Student: How can a nanobody grip a surface that mixes greasy side chains with charged ones, covering the first without stranding the second away from water? My target is a LysR substrate-binding domain-containing protein from Erysipelotrichales.

The target sequence is: MNQLQDKYQLVINECEEFQIQDEINQKNCDLAIVRENSIDYKNYCSKVIAHDELVVVMSKNHHLANNKEIDFNDLQNESFLCMPKHTYIYQLFNELCLKYHFQPKIMMNARIESLIGSLQSNQGISLLMKKSLLVFNHPNLIYKSLKQPVFSNIVLLYKKSHQELINSLIK

The starting nanobody, numbered sequentially rather than by an antibody scheme, is: EVQLVESGGGLVQAGGSLRLSCVASGITDDLNIMAWYRQPPGNERDWVATIFQRLILYADSVKGRFTVSRDNAKNTLYLQMNSLEPEDTATYYCWDLINQIWGQGTLVTVSS

The predicted pose of the binder on its target:
């Protein structure tokens, strides 16, 4: 396939939802790769291109480390290390807490690099997307599936007018 | 564990060419969204190019000079850089968007 000579404005930002929403609302982009959400982007279609799973991340020395799976209700007394409050992953965590009438003890809200250090020192647990963990050195970390699995999809958003082009480029 | 390793960087004179490689290991999916980024000294990381299946997109500053290709049998992403300019001097990184993995980078220096 020849390289496209014409330019498409591509926005790739799975973690910065407010930036993507502005680009889409202003119709400044032809394609966007985002985590799936409930927002209806008028005149855009979506196609699932990957799946991800929310997992419980802890030190290998954490008292739950030997469990094969984690029941979310068993986490009520744990110390939580969370992503910043504006992130999708924090929103997902908060929704789970509300769903299970769960009042978490949150010790910090910080970028993932800071969370990793505190997790490795066994200072709490976190709920993170499994794919987000692949970039970090994790000598003392493990992750466990939830008994009540929570999945998040990564989707390609594209203008409805581009459907034929997308069909020809994406199998 | 998924890992990306860039190579092929080095010193080249303006007008020259280099071919960068990004070898992926541990990836079991048949398709990823892969990208090249670069970080000029003292500056933020800039997008260079993205490949997703048959879709290939380039930043304006490199269009016509750089070409991305992929060899799925070797799990390798390539960046062919032609007509290099001193402004192309940077550490070049490959990125797997789906798995959210960056490589360690390879330095390209373009001298006058």
């Amino acid at each position: 396939m020849n390289q496209l000579q014409d330019k498409y404005q591509l926005v790739i930002n799975e973690c910065e939802e407010f930036q993507i929403q502005d680009e889409i609302n202003q119709k400044n982009c032809d394609l966007a790769i985002v985590r799936e959400n409930s927002i209806d982007y008028k005149n855009y279609c979506s196609k699932v291109i990957a799946h991800d799973e929310l997992v419980v991340v802890m030190s290998k020395n954490h008292h739950l480390a030997n469990n094969k799976e984690i029941d979310f209700n068993d986490l009520q007394n744990e110390s939580f290390l969370c992503m910043p409050k504006h992130t999708y992953i924090y929103q997902l965590f908060n929704e789970l807490c509300l769903k299970y009438h769960f009042q978490p003890k949150i010790m910090m809200n910080a970028r993932i690099e800071s969370l990793i250090g505190s997790l490795q020192s066994n200072q709490g647990i976190s709920l993170l997307m499994k794919k987000s963990l692949l970039v970090f050195n994790h000598p003392n970390l493990i992750y466990k599936s939830l008994k009540q699995p929570v999945f998040s999809n990564i989707v390609l958003l594209y203008k409805k007018s581009h459907q034929e082009l997308i069909n020809s480029l994406i199998k | 564990e998924v890992q990306l390793v860039e190579s092929g960087g080095g010193l080249v004179q303006a007008g020259g060419s280099l071919r960068l490689s990004c070898v992926a290991s541990g990836i079991t999916d048949d398709l990823n969204i892969m990208a090249w980024y670069r970080q000029p000294p003292g500056n933020e990381r800039d997008w260079v190019a993205t490949i997703f299946q048959r879709l290939i997109l380039y930043a304006d500053s490199v269009k016509g000079r750089f070409t991305v290709s992929r060899d799925n049998a070797k799990n390798t992403l390539y960046l062919q850089m032609n007509s290099l300019e001193p402004e192309d001097t940077a550490t070049y990184y490959c990125w797997d968007l789906i798995n959210q993995i960056w490589g360690q980078g390879t330095l390209v220096t373009v001298s006058s």

Tutor: Its CDR2 loop lies against target Leu10, Leu169 and Ile170, while CDR3 reaches target Ile154 and Lys131. Every structure and change in binding here is computed, not measured.

Student: Our replacements are all in the binder. What about aspartate in place of Leu31, leucine in place of Ile56 and methionine in place of Gln100?

Tutor: Predicted binding is essentially unchanged, so the start remains the baseline. Leu56 finds target Gln3, but Asp31 and Met100 only graze the target, and binder Asn99 loses its hydrogen bond to target Lys131.

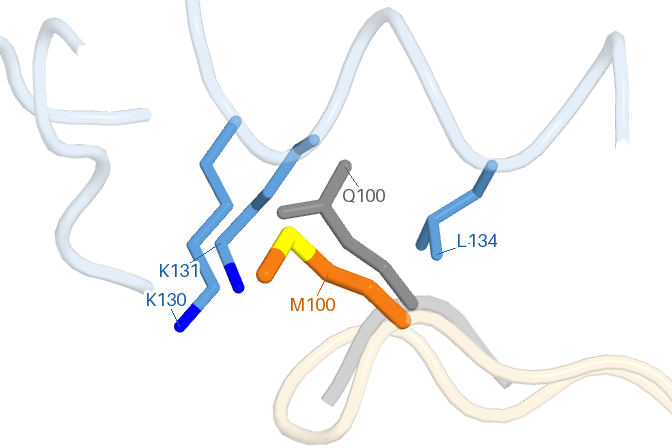
Methionine in place of Gln100 (old side chain gray, new orange) near target Lys131 and Leu134 (blue). These views use one predicted model apiece and draw its polar contacts as dashes; the description keeps to bonds found in a majority of the models.

Student: Histidine in place of Ile33, isoleucine in place of Leu97 and glutamine in place of Ile98?

Tutor: This candidate is a poorer predicted binder, with no reliable pose. The originals cover target Ile12, Ile33, Ile49 and Ile154, a greasy patch that probably suits polar replacements badly.

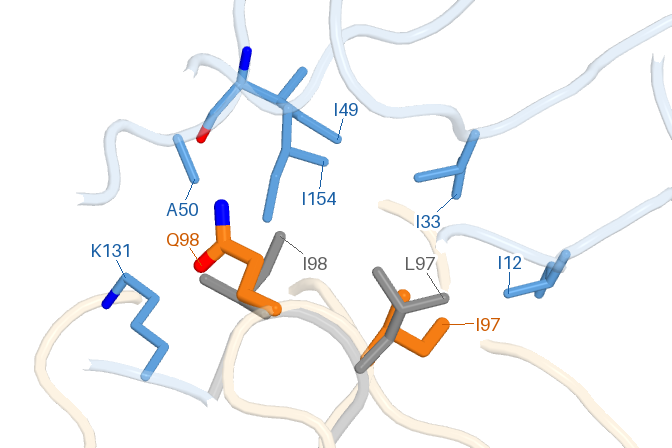
Glutamine in place of Ile98 and isoleucine in place of Leu97, near target Ile33 and Ile154.

Student: Leucine in place of both Ile56 and Asn99?

Tutor: A predicted gain, and the new baseline. Leu99 gives up the hydrogen bond to target Lys131 but still meets target Leu134, plausibly a better partner for hydrocarbon than for an amide. Leu56 only brushes the target's N-terminus.

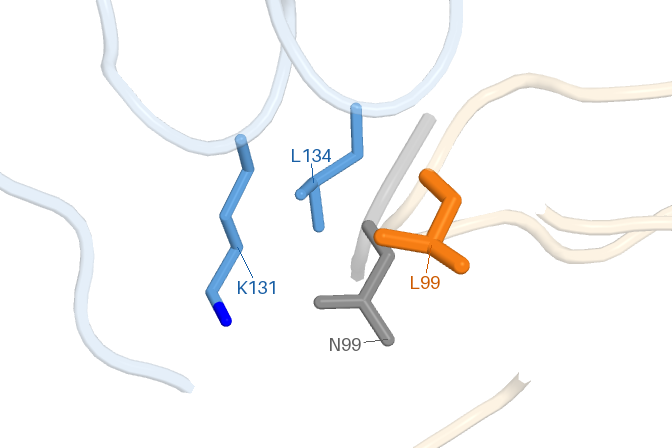
Leucine in place of Asn99, near target Lys131 and Leu134.

Student: Glycine in place of Leu56 and aspartate in place of Leu57?

Tutor: That is predicted to impair binding, and the pose is uncertain. Leu57 rests against target Leu10 and Leu31, where burying a carboxylate would be costly. Glycine may also loosen the backbone.

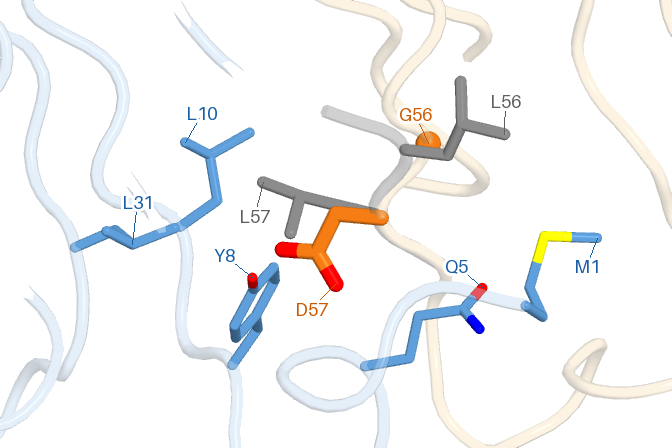
Aspartate in place of Leu57 and glycine in place of Leu56, near target Gln5 and Leu10.

Student: Leucine in place of Ile33 and arginine in place of Ile98?

Tutor: A large predicted loss, without a dependable pose. Ile98 sits against target Ala50, Ile154 and Lys131, so arginine would bring positive charge beside a lysine. The leucine could contribute too.

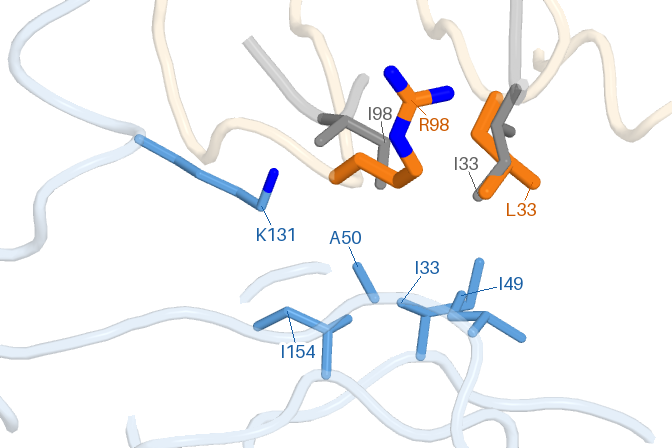
Arginine in place of Ile98 and leucine in place of Ile33, near target Ile49 and Lys131.

Student: Phenylalanine in place of both Leu55 and Leu97, with isoleucine in place of Leu99?

Tutor: This is expected to be a much weaker binder, and its placement is unresolved. Leu55 fits against target Leu31 and Ile170, where a ring may be awkward, but no replacement is isolated.

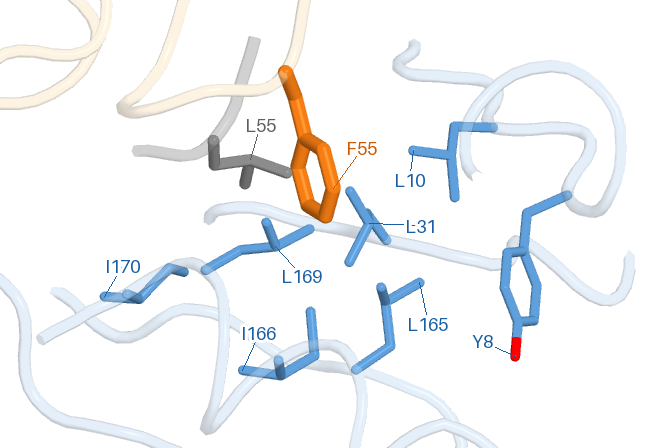
Phenylalanine in place of Leu55, near target Leu31 and Ile170.

Student: Isoleucine in place of Thr50 and arginine in place of Leu55?

Tutor: The score hardly moves, and the baseline stays. The pose shifts, with Ile50 meeting target Ile12 instead of Leu10. Arg55 lies along target Leu169, perhaps using its hydrocarbon stem while its charge reaches water.

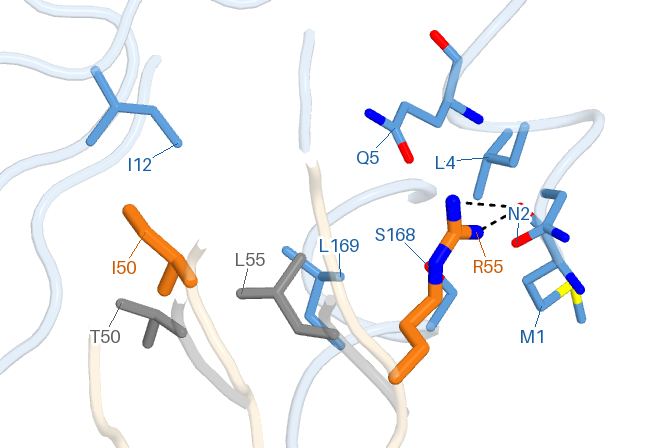
Arginine in place of Leu55 and isoleucine in place of Thr50, near target Ile12 and Leu169.

Student: Tyrosine in place of Phe52 and phenylalanine in place of Leu56?

Tutor: Predicted binding stays level, so neither is kept. Tyr52 preserves the ring's contacts with target Ile49 and Ile170. In a shifted pose, Phe56's backbone hydrogen-bonds to target Gln5, while binder Leu57 leaves target Leu10.

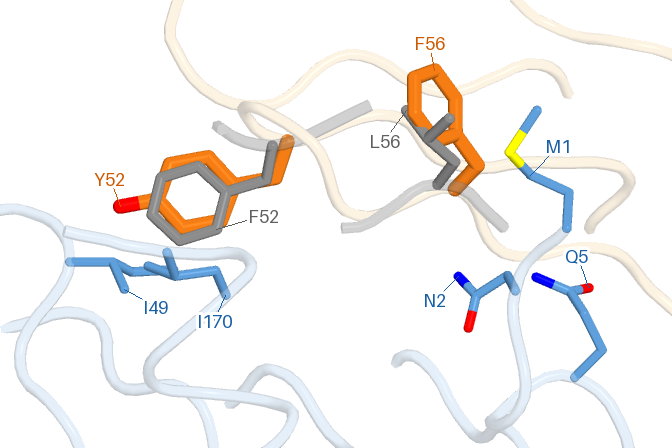
Tyrosine in place of Phe52 and phenylalanine in place of Leu56, near target Gln5 and Ile49.

Student: Glutamate in place of Asp29, tyrosine in place of Leu55 and isoleucine in place of Leu57?

Tutor: It is far inferior by the score, with no trustworthy pose. Asp29's salt bridge to target Lys131 is at risk, and both leucines on target Leu31 change shape. Any of these could matter.

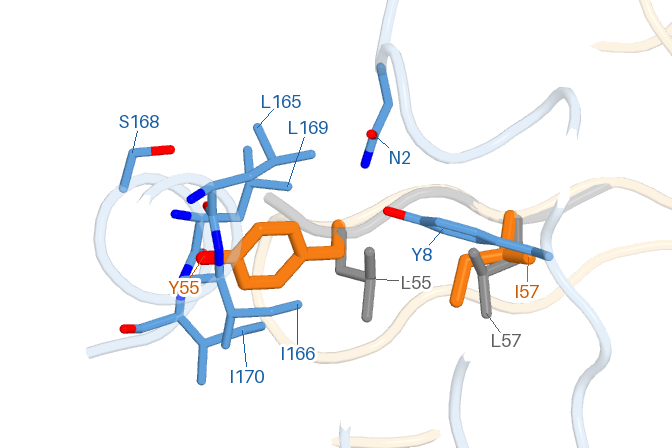
Tyrosine in place of Leu55 and isoleucine in place of Leu57, near target Tyr8 and Ile170.

Student: Leucine in place of Ile33, tryptophan in place of Phe52 and serine in place of Arg54?

Tutor: A predicted loss, with the arrangement in doubt. Tryptophan may crowd target Ile49 and Ile170, and serine offers target Leu169 less surface than arginine does. Binder Ile33's fit against target Ile49 may also suffer.

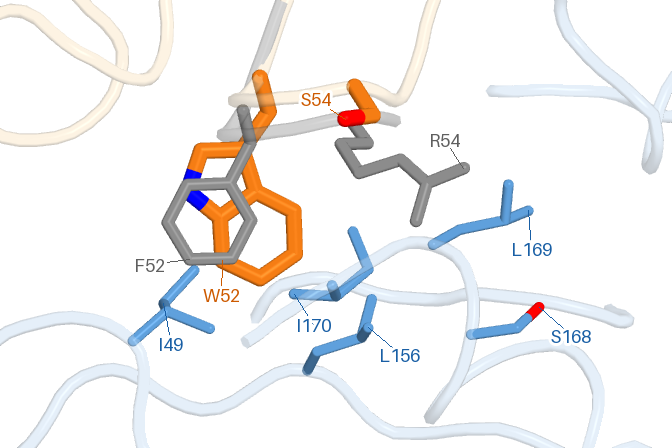
Tryptophan in place of Phe52 and serine in place of Arg54, near target Ile49 and Leu169.

Student: Histidine in place of Arg54, glycine in place of Leu57 and methionine in place of Ile98?

Tutor: This candidate is expected to be a weaker binder. The pose shifts, and His54 gains target Gln5 but lacks the backbone hydrogen bond to target Leu169. Gly57 scarcely reaches target Leu10, while Met98 keeps hydrophobic contacts, so I suspect CDR2.

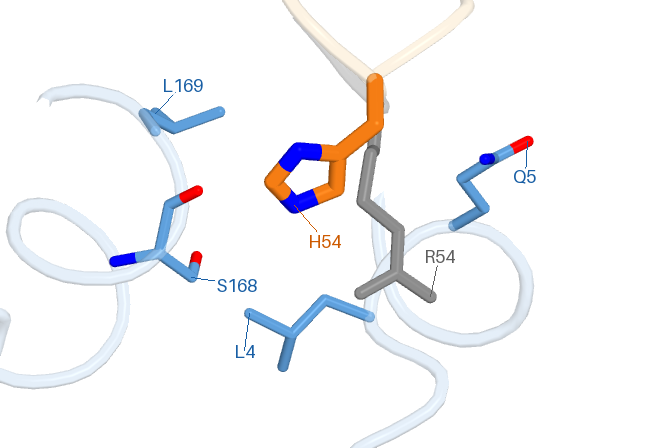
Histidine in place of Arg54, near target Gln5, Ser168 and Leu169.

Student: Valine in place of Ile98 and methionine in place of Gln100?

Tutor: The pair is predicted to improve binding and joins the baseline. Val98 retains target Lys131 and Ile154. Whereas Gln100 skims target Glu14, Met100 settles against target Arg35, Ile89 and Met129. That burial may help, though methionine makes no such contacts in the first candidate.

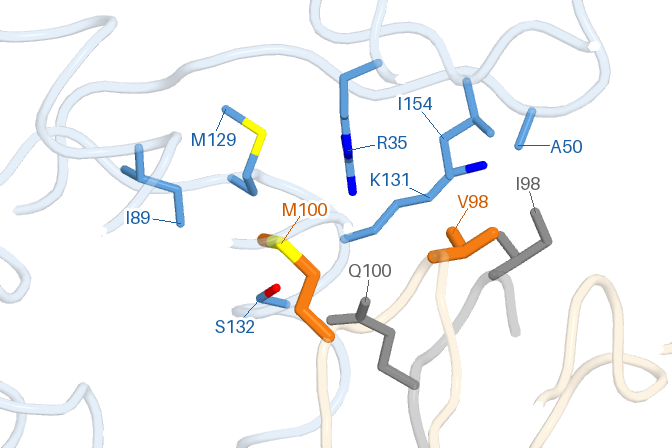
Valine in place of Ile98 and methionine in place of Gln100, near target Arg35, Met129 and Ile154.

Student: Valine in place of Thr50, methionine in place of Phe52 and asparagine in place of Arg54?

Tutor: This is a better predicted binder, and all three carry forward. Flexible Met52 adds target Ile33 and Leu156 to the ring's old partners. Asn54 loses the hydrogen bond to target Ser168 but keeps the backbone one to target Leu169, which evidently needs no arginine. Val50 makes only light contact.

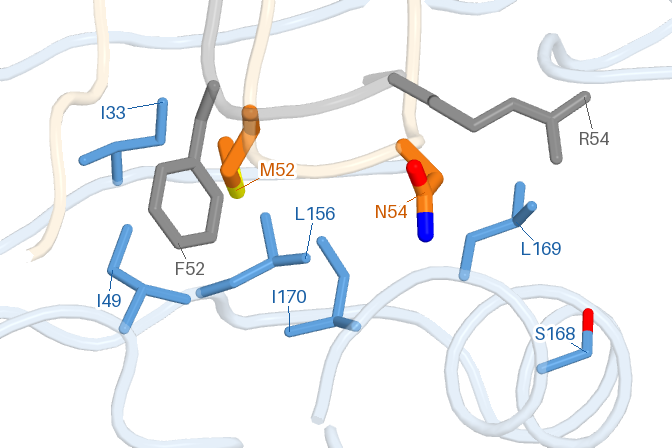
Methionine in place of Phe52 and asparagine in place of Arg54, near target Leu156 and Leu169.

Student: Tyrosine in place of Met52, with phenylalanine in place of both Leu97 and Val98?

Tutor: It is superior by the score and becomes the baseline. Leu97 touches target Ile33; Phe97 also spans target Glu14, Cys15 and Ile154, and binder Trp95 gains a hydrogen bond to that glutamate's backbone. Phe98 keeps valine's partners, while Tyr52 has fewer than methionine. The broader ring at 97 may help, but it also appears in an earlier large predicted loss, so context seems to matter.

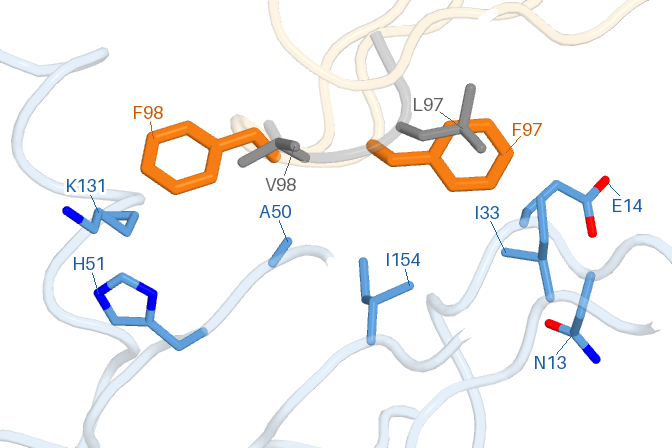
Phenylalanine in place of Leu97 and Val98, near target Glu14, Ile33 and Lys131.

Student: Arginine in place of Asn54 and methionine in place of Leu56?

Tutor: That is predicted to impair binding. Arg54 engages target Leu169 just as asparagine does, and Met56 touches target Asn2 more lightly than leucine. These small differences don't really explain the outcome.

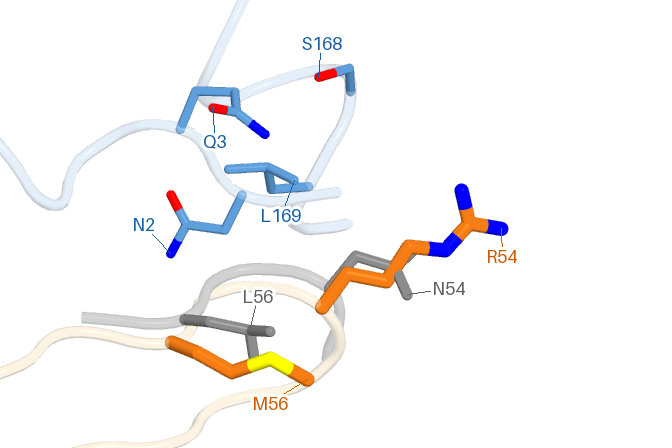
Arginine in place of Asn54 and methionine in place of Leu56, near target Asn2 and Leu169.

Student: Leucine in place of Ile33 and proline in place of Leu56?

Tutor: This is a far poorer predicted binder, with no settled pose. Moving the side-chain branch may spoil the fit against target Ile33 and Ile49, while proline could distort the backbone beside target Asn2.

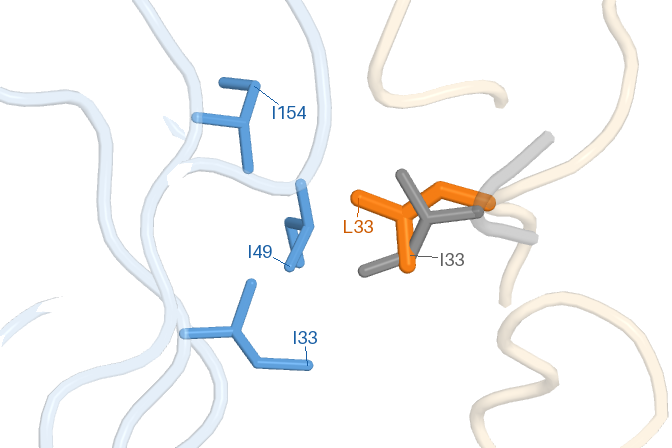
Leucine in place of Ile33, near target Ile33, Ile49 and Ile154.

Student: Glutamine in place of Leu55 and isoleucine in place of Leu57?

Tutor: The predicted loss is large and the pose unclear. Leu55 now covers target Leu156 and Leu169, where an amide may lack both hydrogen-bond partners and arginine's reach to water. Isoleucine may also fit target Leu10 less well.

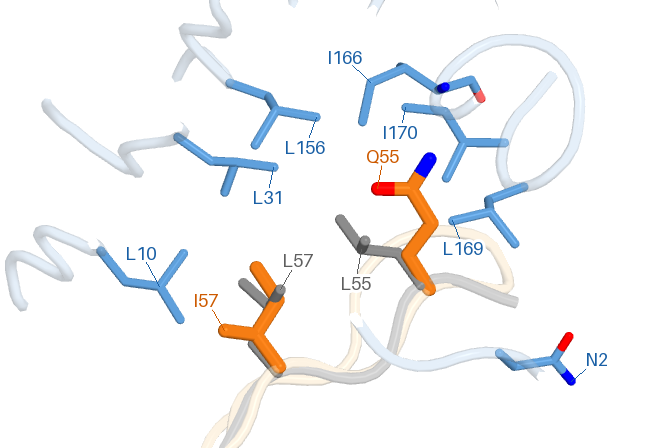
Glutamine in place of Leu55 and isoleucine in place of Leu57, near target Leu10 and Leu156.

Student: Glycine in place of Gln53 and asparagine in place of Met100?

Tutor: This is expected to be a much weaker binder, with no convincing placement. Glycine removes a side chain that covers target Ile170 and hydrogen-bonds to target Lys171's backbone. Shorter asparagine probably cannot match methionine, now against target Cys15 and Glu16.

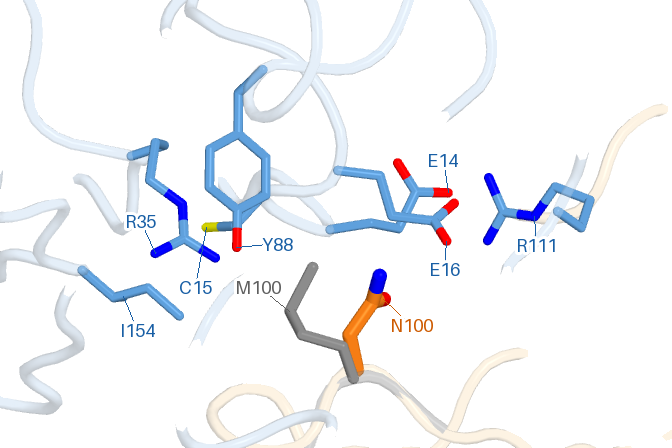
Asparagine in place of Met100, near target Cys15 and Glu16.

Student: Which design comes out best?

Tutor: The baseline carrying Val50, Tyr52, Asn54, Leu56, Phe97, Phe98, Leu99 and Met100. It is a far better predicted binder than the start, with a confidently modelled interface.

Its sequence is: EVQLVESGGGLVQAGGSLRLSCVASGITDDLNIMAWYRQPPGNERDWVAVIYQNLLLYADSVKGRFTVSRDNAKNTLYLQMNSLEPEDTATYYCWDFFLMIWGQGTLVTVSS

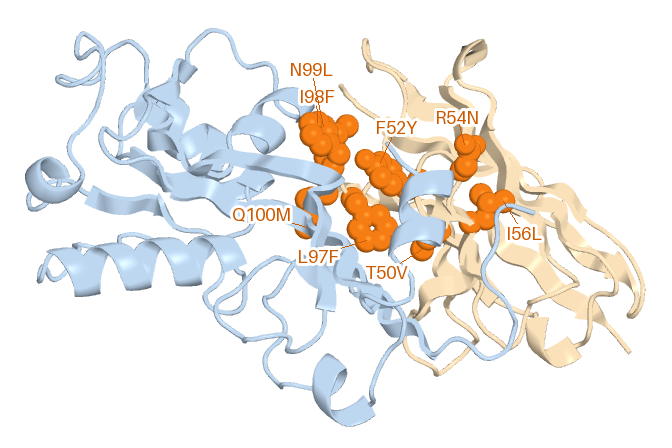
The whole final complex, target pale blue and binder pale orange, with side chains that differ from the start as orange spheres.

Student: So what does this target want?

Tutor: The predictions favor broad hydrophobic coverage with a few hydrogen bonds to the target's backbone. In CDR3, that means binder Phe97 over target Ile33 and Ile154, a nonpolar residue at 98 by target Ala50, Leu99 by target Val135, and Met100 by target Cys15. Binder Ile33 and a medium-sized hydrophobic or aromatic residue at 52 cover target Ile49. Binder Leu55 and Leu57 cover the target's leucines, while Gln53, the backbone at 54 and Trp95 supply the hydrogen bonds.

The predictions disfavor candidates that replace binder Ile33 or Leu57, even with an isomer, or carry rings or glutamine at 55, polar residues at 98, glycine in CDR2 or proline at 56. Since replacements always come in groups, these are patterns rather than verdicts on single residues.